# Stepwise substitutions in an antibody Fv directed at an Arcobacter dinitrogenase

A leucine on a target helix lies at the center of this site, touched by three separate heavy-chain residues and bordered by acidic and lysine side chains. The target is dinitrogenase from Arcobacter, possibly a single domain of it. The binder is an antibody Fv with a heavy chain (HC) and a light chain (LC).

Target sequence: MIAIPVKSEEENSNLLEEFGKAEYFALINNNKIEILKNEQKDTQEIANWLKDKNVNILISSALKENTFYTLKNNGIKVYCSQENKIKIDEILLKYADGELPILNKLSFLYQKV

Starting design: VH: QVQLVQSGAEVKKPGASVKVSCKASGYTFTFQYIHWVRQAPGQRLEWMGDIYFNKGNTGYNQKFKGRVTITRDTSASTAYMELSSLRSEDTAVYYCARGPGNYIASWGQGTLVTVSS VL: DIVMTQSPLSLPVTPGEPASISCRSRQSLLDSDGNNRLAWYLQKPGQSPQLLIYKASIRASGVPDRFSGSGSGTDFTLKISRVEAEDVGVYYCFQYLQSPVTFGGGTKLEIK

Predicted starting complex, target first:
């Protein structure tokens, strides 16, 4: 299952650049999309909540290093969008085509967060 | 990588119908538009219509409205374009293509449809 | 329908020289999200079209950096900084702001 932080409840909403402030998450499973309101208070609660939803892939903007490790420790792989003004259907196309870089520990050796 | 594979070339008589298939391999079409675009010999690209694969809602170029029907089979990851009441002017290569938000990111190999007496 | 007009219709170029292709729309292609809904395609001889540029200026994956797109609103340009033999084909601009989505008439790029 794929999760994407999004700006609104619209089925084809824009990616929300700031993961921790996301009011909504799009959950994509077996060709279905469900937009859920995020009521979690912090990154650890969000990561636990996503894990409980069987999310194993997050597609997001760049993340802070500690946020990445929180997600990784919950079994969630993180792919990074390189565009700020991008909708869910565009993100999923790029993911399917292998155009989104995966984040790993090497990604943070040279990044500011 | 997602690949779009179209059905083979067809030869038809005027007045017949043709149905071209377009199958995705790899990631599914669900959150993308599937477009149908044709190109007559030596002519420009001409958009015929599209389908949003998730909900099956369609849009058509008015030029073809009434003759073109676009459908999909979600379980088979396949889209279809049917063109009825064929004329010799309908001789063209017919492409399926996919993309988000109505722009086209990738194209099938094309299907030649020849309409001759 | 948003009419798309390209110029020139034919563009002979010596290898290694720059090329520039213009596309003009009757209506602004700038969307409410700040993106210009314009794309550029290349159709090489005997091939399916391939995406070069979307959102007026973003290169598709695998497209060489000698290709660049610019412009906003109604006026758009595709530039090739140094033309190579493999760049031969027909270039189409394409608007995807509103249905029906429409192509320009094409610009045939040829090697002199």
């Amino acid at each position: 299952m794929i999760a994407i932080p999004v700006k609104s409840e619209e089925e084809n909403s824009n990616l929300l650049e700031e993961f921790g402030k996301a009011e909504y998450f799009a959950l994509i499973n077996n060709n279905k999309i469900e937009i859920l309101k995020n009521e979690q208070k912090d990154t650890q609660e969000i990561a636990n909540w996503l894990k409980d939803k069987n999310v194993n892939i997050l597609i997001s903007s760049a993340l802070k290093e500690n946020t990445f490790y929180t997600l990784k420790n919950n079994g969630i792989k993180v792919y990074c969008s390189q565009e700020n003004k991008i909708k869910i259907d565009e993100i999923l196309l790029k993911y399917a085509d292998g155009e989104l870089p995966i984040l790993n520990k090497l990604s943070f050796l040279y990044q500011k967060v | 990588q997602v690949q779009l594979v179209q059905s083979g070339a067809e030869v038809k008589k005027p007045g017949a119908s043709v149905k071209v298939s377009c199958k995705a391999s790899g990631y599914t079409f669900t959150f993308q538009y599937i477009h149908w675009v044709r190109q007559a010999p030596g002519q420009r690209l001409e958009w015929m219509g599209d389908i949003y694969f998730n909900k099956g809602n369609t849009g058509y170029n008015q030029k073809f409205k009434g003759r073109v029907t676009i459908t999909r089979d979600t379980s088979a990851s396949t889209a279809y374009m049917e063109l009825s009441s064929l004329r010799s002017e309908d001789t063209a290569v017919y492409y399926c293509a996919r993309g988000p938000g109505n722009y086209i990111a990738s194209w099938g190999q094309g299907t030649l449809v020849t309409v001759s007496s | 329908d948003i009419v798309m007009t390209q110029s020139p219709l034919s563009l002979p170029v010596t290898p290694g020289e720059p090329a520039s292709i213009s596309c003009r729309s009757r209506q602004s292609l700038l969307d409410s999200d700040g993106n210009n809904r314009l794309a550029w395609y290349l159709q090489k001889p005997g091939q399916s079209p391939q995406l070069l540029i979307y959102k007026a200026s973003i290169r598709a994956s695998g497209v060489p950096d000698r290709f660049s797109g610019s412009g906003s609103g109604t006026d758009f340009t595709l530039k090739i900084s140094r033309v190579e033999a493999e760049d031969v084909g027909v270039y189409y601009c394409f608007q995807y702001l509103q249905s029906p989505v429409t192509f320009g008439g094409g610009t045939k790029l040829e090697i002199k």

Numbering is sequential along each chain as shown. The central leucine is target Leu93, met by HC Gln32, Pro100 and Ala105. HC Phe31 covered target Ile28, Ile33 and Leu92 beside it. Around this nonpolar core, HC Arg98 paired with target Asp97, HC Lys55 with Glu11, and LC Lys55 with Glu83 and Glu90.

Structures and binding effects alike were computed, not measured. Each variant was compared with the running best, which changed only when a variant was predicted to be better.

## HC Phe29Tyr with HC Ala105Ile

HC Phe29, in CDR-H1, had no lasting contact with the target, while HC Ala105, in CDR-H3, packed against target Leu93. HC Phe29Tyr and Ala105Ile together, compared with the running best, were predicted to enhance affinity for the target, and both were carried forward. Tyr29 now packed on target Tyr95 and Ala96; Ile105 made only slight contact with Leu93 and Asp97. The added aromatic contact may have helped, but the pair was not separated.

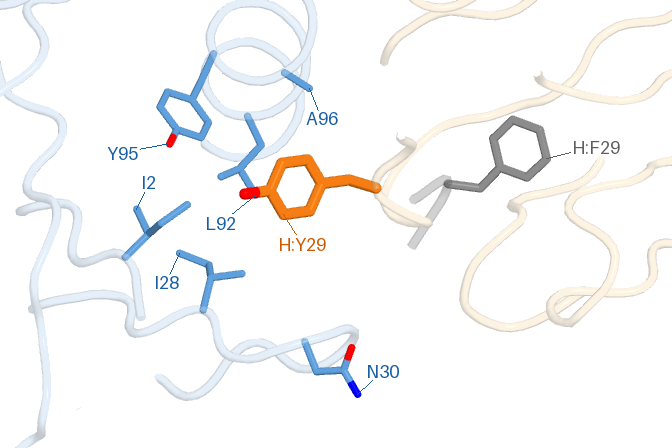
Close-up of HC Phe29Tyr, with the old side chain in gray, the new one in orange and target residues, including Tyr95 and Ala96, in blue. These views use one predicted model apiece and draw its polar contacts as dashes; the discussion ignores those that don't recur across predictions.

## HC Tyr29Phe with HC Phe31His

This variant returned position 29 to phenylalanine and replaced HC Phe31, which packed on target Ile28, Asn31, Lys32, Ile33 and Leu92. As long as both substitutions were included, the binder was expected to underperform the running best, so neither was kept. His31 hydrogen-bonded to the backbone of Asn31 but packed only on Asn31 and Ile33, whereas Phe29 reached Leu92, Leu93 and Ala96. New hydrogen bonds from HC Tyr52 to Asp89 and from the LC Asp33 backbone to Lys85 did not compensate. Histidine's greater polarity probably suited the nonpolar surface less well.

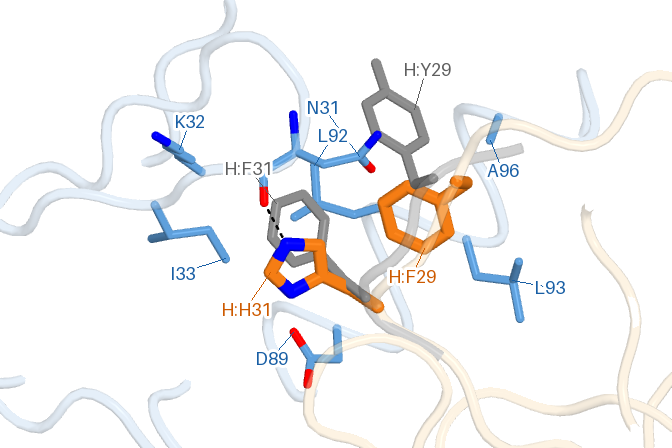
Close-up of HC Phe31His and Tyr29Phe near target Asn31, Ile33, Leu92, Leu93 and Ala96.

## HC Tyr29Phe with HC Phe31Tyr

Here HC Tyr29, in contact with target Tyr95 and Ala96, again became phenylalanine, and HC Phe31 gained a hydroxyl as tyrosine. With the two introduced, engagement with the target was predicted to be severely impaired, and the running best stood. The variant had no reliably modeled placement, so there were no contacts from which to explain the large drop.

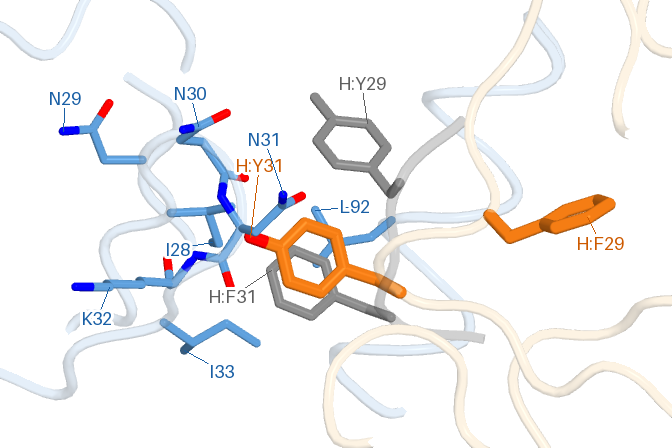
Close-up of HC Phe31Tyr and Tyr29Phe, laid onto the earlier design's pose, near target Ile28, Asn31, Ile33 and Leu92.

## HC Gly101Gln

HC Gly101, in CDR-H3, met the target through a hydrogen bond from its backbone to Asp89. With Gly101Gln introduced, the predicted affinity of the binder for the target rose, and glutamine was carried forward. The backbone hydrogen bond persisted, and the new side chain added no recorded contact. The contacts therefore do not explain the gain.

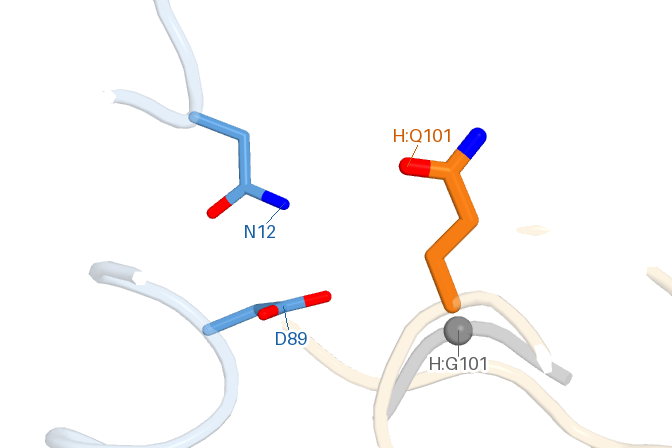
Close-up of HC Gly101Gln with target Asn12 and Asp89.

## HC Phe31Tyr with HC Tyr103Phe

Tyrosine was placed at HC position 31 once more, now alongside a change to HC Tyr103, which hydrogen-bonded to and packed on target Glu90. The pair, compared with the running best, was predicted to reduce affinity for the target and was not retained. Tyr31 kept most of its packing and hydrogen-bonded to the backbone of Asn30, Asn31 and Lys32. Phe103 lost its hold on Glu90, and LC Ile58 no longer packed on Glu83. Without a hydroxyl, Phe103 could not replace the polar link, a plausible contribution to the loss.

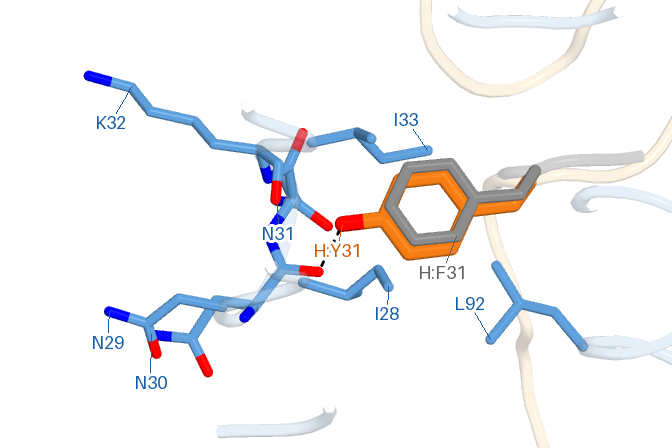
Close-up of HC Phe31Tyr near target Ile28, Asn30, Asn31, Lys32, Ile33 and Leu92.

## HC Tyr27Arg with HC Pro100Val

HC Tyr27 packed on target Ala96, and HC Pro100 on Asp89, Glu90 and Leu93. As long as Tyr27Arg and Pro100Val were both present, the binder was predicted to fall far behind the running best, which was left unchanged. Arg27 only grazed Tyr95 and Ala96, while Val100 held the same three residues as proline had. Elsewhere, the HC Gln101 backbone bond to Asp89 and the packing of LC Asn35 on Lys85 and LC Ile58 on Glu83 disappeared; the LC Asp33 backbone gained a bond to Lys85. These wider losses fit the result, but do not apportion blame.

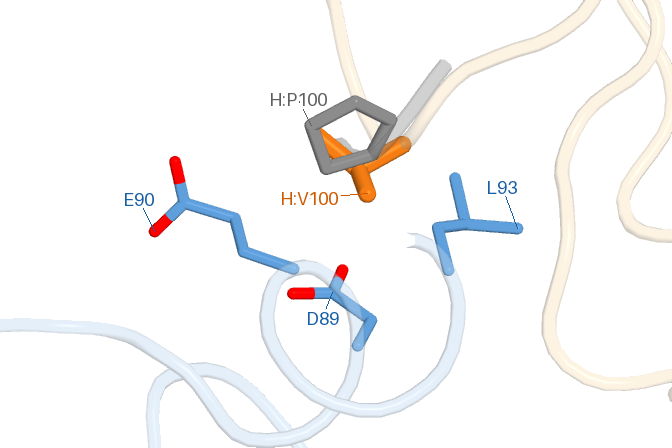
Close-up of HC Pro100Val with target Asp89, Glu90 and Leu93.

## HC Gly99Gln with LC Ile58Lys

HC Gly99 made slight contact with target Leu93, and LC Ile58, in CDR-L2, packed on Glu83. Glutamine added bulk at the first position; lysine brought positive charge near an acid at the second. If the binder took on both, its engagement with the target would likely be greatly impaired, and neither was adopted. No dependable interface was modeled. Glutamine's size may have been a problem at position 99, though this pair alone could not show it.

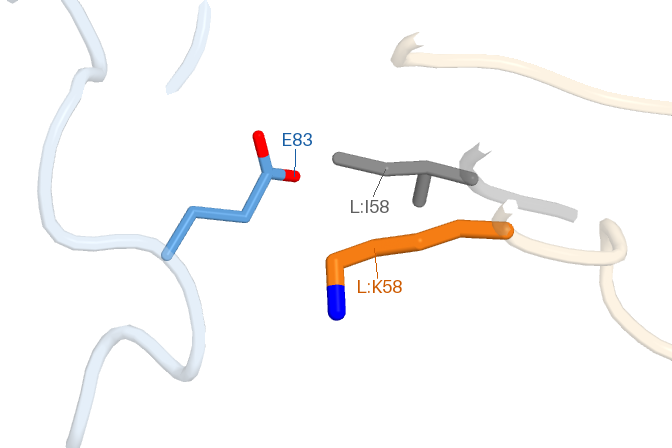
Close-up of LC Ile58Lys, laid onto the earlier design's pose, with target Glu83.

## HC Phe31Leu with LC Lys55Trp

HC Phe31 still covered its five-residue patch, and LC Lys55 formed salt bridges with target Glu83 and Glu90 plus a hydrogen bond to the backbone of Lys85. With Phe31Leu and Lys55Trp introduced, the predicted affinity fell, and the earlier residues remained. Leu31 packed only on Asn31 and Ile33. Trp55 packed on Glu83, Lys85 and Ile86 and hydrogen-bonded to Glu90, but packing by LC Asn35, Tyr54 and Ile58 was lost. Tryptophan, being uncharged, could not restore the salt bridges, which may explain part of the decline.

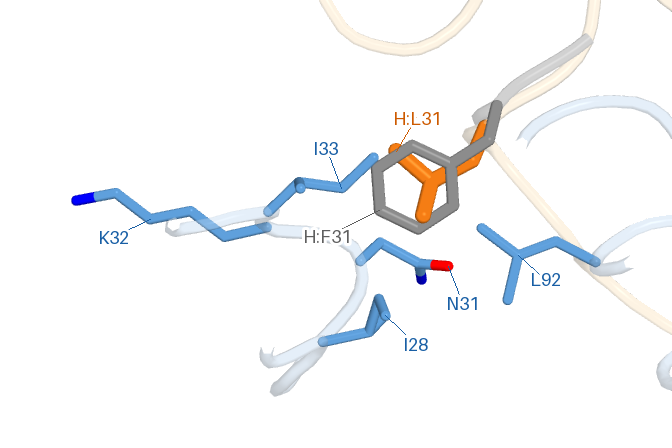
Close-up of HC Phe31Leu near target Ile28, Asn31, Lys32, Ile33 and Leu92.

## HC Tyr29Ser with HC Phe31Met

This variant removed two aromatic rings from CDR-H1: Tyr29, packed on target Tyr95 and Ala96, and Phe31, spread from Ile28 to Leu92. Compared with the running best, the pair was predicted to reduce affinity for the target and was set aside. Ser29 packed on Leu93, while Met31 shifted to Asn12, Ile33, Ile88, Asp89 and Leu92. Methionine is nonpolar but not aromatic, so the missing rings may have mattered.

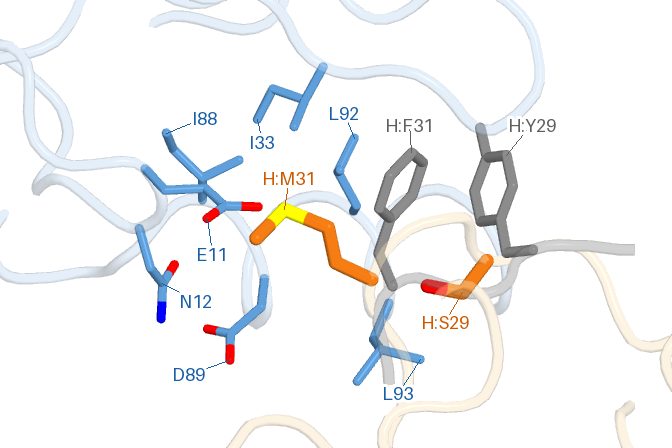
Close-up of HC Phe31Met and Tyr29Ser near target Asn12, Ile33, Ile88, Asp89, Leu92 and Leu93.

## HC Tyr29Phe with LC Asn35Trp

Phenylalanine returned at HC position 29, this time beside a change to LC Asn35, which packed on target Lys85 and hydrogen-bonded to its backbone. As long as both were included, the binder was predicted to track the running best closely; without a gain, neither was carried forward. Phe29 packed on Leu92 and Ala96. Trp35 made only passing contact with Asn84 and Lys85, and LC Lys55 lost its hydrogen bond to the Lys85 backbone. Nonpolar contact by Phe29 may have offset these losses.

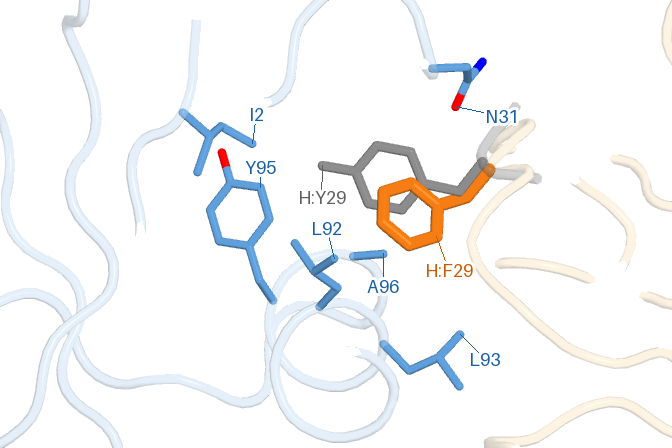
Close-up of HC Tyr29Phe near target Leu92, Leu93, Tyr95 and Ala96.

## LC Tyr54Lys

LC Tyr54, a framework residue, hydrogen-bonded to target Glu83 and Lys94 and packed on Glu83. If the binder took on Tyr54Lys, its engagement with the target would likely be impaired, so tyrosine stayed. Lys54 formed salt bridges with Glu83 and Glu90 but sat near the like-charged Lys94. LC Lys55 lost its own salt bridge with Glu90, and LC Asn35 its packing on Lys85, despite a new LC Asp33 backbone bond to Lys85. Repulsion from Lys94 probably offset some of the new attraction.

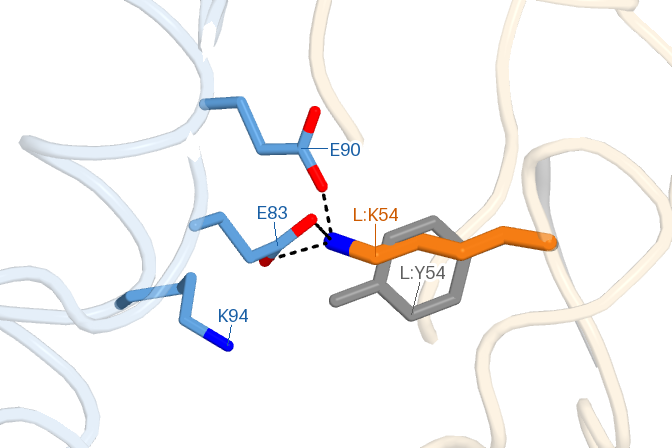
Close-up of LC Tyr54Lys with target Glu83, Glu90 and Lys94.

## HC Gly99Val

HC Gly99, lightly touching target Leu93, was here changed by itself. With Gly99Val introduced, the predicted affinity of the binder for the target fell sharply, and glycine was retained. The model again gave no trustworthy interface. Since valine is nonpolar, added size is a likelier problem than polarity, though no contacts were available to confirm it.

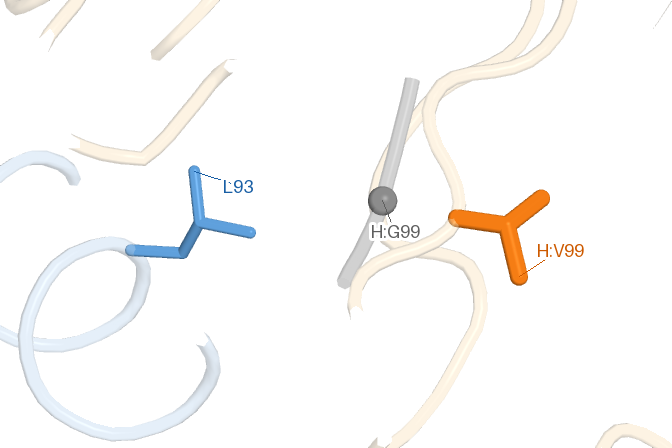
Close-up of HC Gly99Val, laid onto the earlier design's pose, with target Leu93.

## HC Gln101Lys with LC Arg37Asn

HC Gln101 kept its backbone hydrogen bond to target Asp89, and LC Arg37, in CDR-L1, had no steady target contact. Compared with the running best, the two substitutions were predicted to enhance affinity for the target, and both were carried forward. Lys101 preserved the backbone bond, Asn37 remained without contact, and LC Asp33 gained a hydrogen bond to Asn14. Lysine's positive charge may suit the acidic surroundings, but the two changes were not isolated.

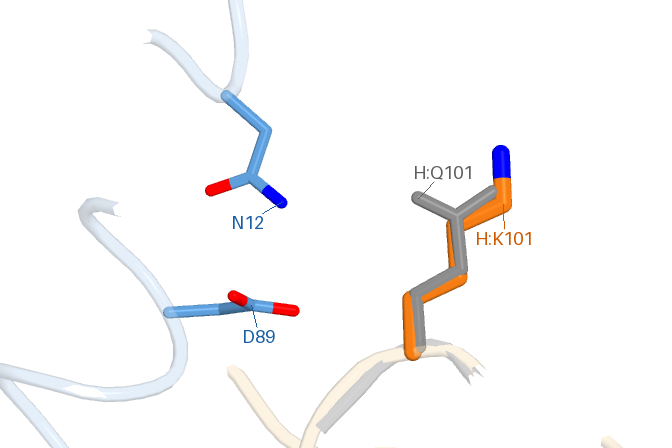
Close-up of HC Gln101Lys with target Asn12 and Asp89.

## HC Tyr27Glu with HC Tyr29Phe

Both HC tyrosines packed on target Ala96 in the running best. As long as Tyr27Glu and Tyr29Phe were included, the binder was predicted to perform about equally well, so the tyrosines were kept. Glu27 lost contact, and the HC Thr30 backbone bond to Asn31 vanished, while Phe29 packed on Leu92, Leu93 and Ala96. That broader nonpolar contact may have balanced the losses.

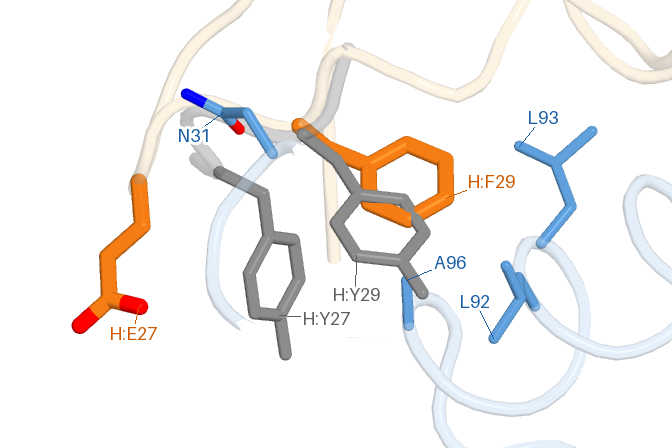
Close-up of HC Tyr29Phe and Tyr27Glu near target Asn31, Leu92, Leu93 and Ala96.

## HC Arg98Tyr

HC Arg98, in CDR-H3, formed a salt bridge with target Asp97. If the binder took on Arg98Tyr, its engagement with the target would likely be badly impaired, and arginine remained. Tyr98 packed on Leu93 instead. Hydrogen bonds from HC Thr30 to Asn31 and from HC Asn54 to the Asn31 backbone were also lost. Uncharged tyrosine could not pair with the aspartate, a likely part of the drop.

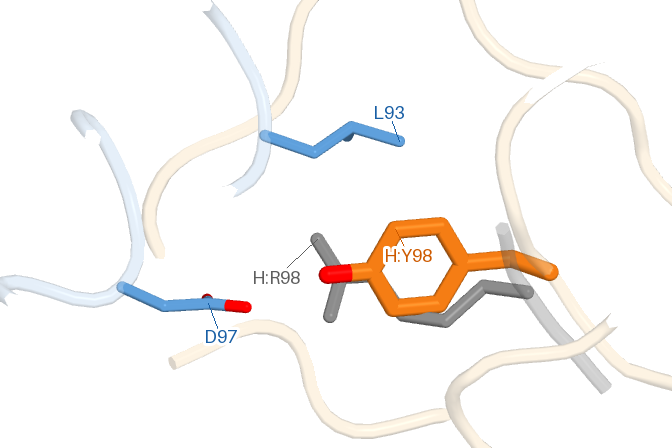
Close-up of HC Arg98Tyr with target Leu93 and Asp97.

## HC Phe31Ser with HC Ile105Arg

HC Phe31 covered target Ile28, Asn31, Lys32, Ile33 and Leu92, while HC Ile105 packed on Leu93. With Phe31Ser and Ile105Arg introduced, the predicted affinity fell steeply, and neither was adopted. Ser31 made faint contact with Ile33, Asp89 and Leu92. Arg105 formed salt bridges with Asp97 and Glu99 and packed on Leu93, but lay near like-charged Lys94. HC Asn54 lost its bond to the Asn31 backbone, and HC Thr30 exchanged one bond to Asn31 for another. Small, polar serine probably left the nonpolar patch poorly covered.

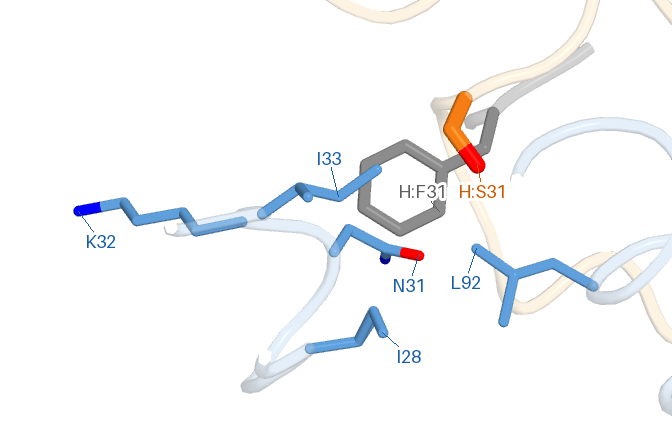
Close-up of HC Phe31Ser near target Ile28, Asn31, Lys32, Ile33 and Leu92.

## The final design

The overall best was the running best established by HC Gln101Lys with LC Arg37Asn. Relative to the start, it carried HC Phe29Tyr, Gly101Lys and Ala105Ile, and LC Arg37Asn. It was predicted to bind far better than the starting design, with a confidently modeled interface.

Final design: VH: QVQLVQSGAEVKKPGASVKVSCKASGYTYTFQYIHWVRQAPGQRLEWMGDIYFNKGNTGYNQKFKGRVTITRDTSASTAYMELSSLRSEDTAVYYCARGPKNYIISWGQGTLVTVSS VL: DIVMTQSPLSLPVTPGEPASISCRSRQSLLDSDGNNNLAWYLQKPGQSPQLLIYKASIRASGVPDRFSGSGSGTDFTLKISRVEAEDVGVYYCFQYLQSPVTFGGGTKLEIK

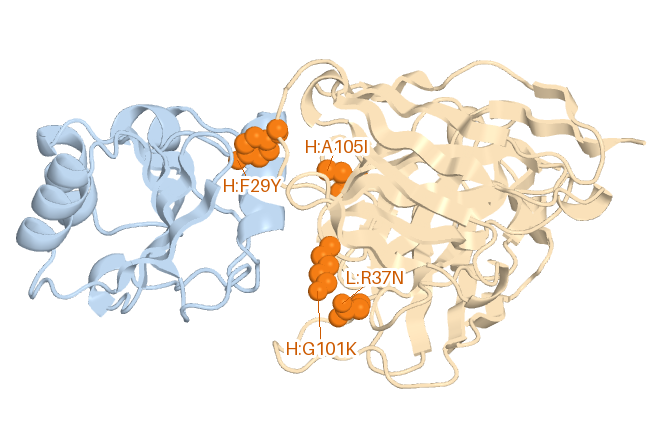
The whole final complex, with the target in pale blue, the binder in pale orange and the side chains that differ from the start as orange spheres.

## What this target wants from a binder

The predictions favor a large aromatic residue at HC position 31, over target Ile28, Ile33 and Leu92. Phenylalanine outperformed every variant carrying histidine, tyrosine, leucine, methionine or serine there, although each came with a second substitution. At HC position 29, tyrosine and phenylalanine both seem workable.

Charge matters at the edges. HC Arg98 should be kept opposite Asp97, as its replacement alone was costly. LC Lys55 suits Glu83 and Glu90, though its replacement was tested only in a pair. LC Tyr54 is favored over lysine, which sits too near target Lys94.

In CDR-H3, HC position 99 is best left as glycine: valine alone was predicted to be very damaging. Position 101 accepts longer polar or charged side chains while its backbone holds Asp89. Isoleucine at 105, proline at 100 and tyrosine at 103 are reasonable to keep, with less certainty because their changes were paired. Above all, the predictions advise against shrinking the aromatic contact at 31, adding bulk at 99, or giving up the charge at 98.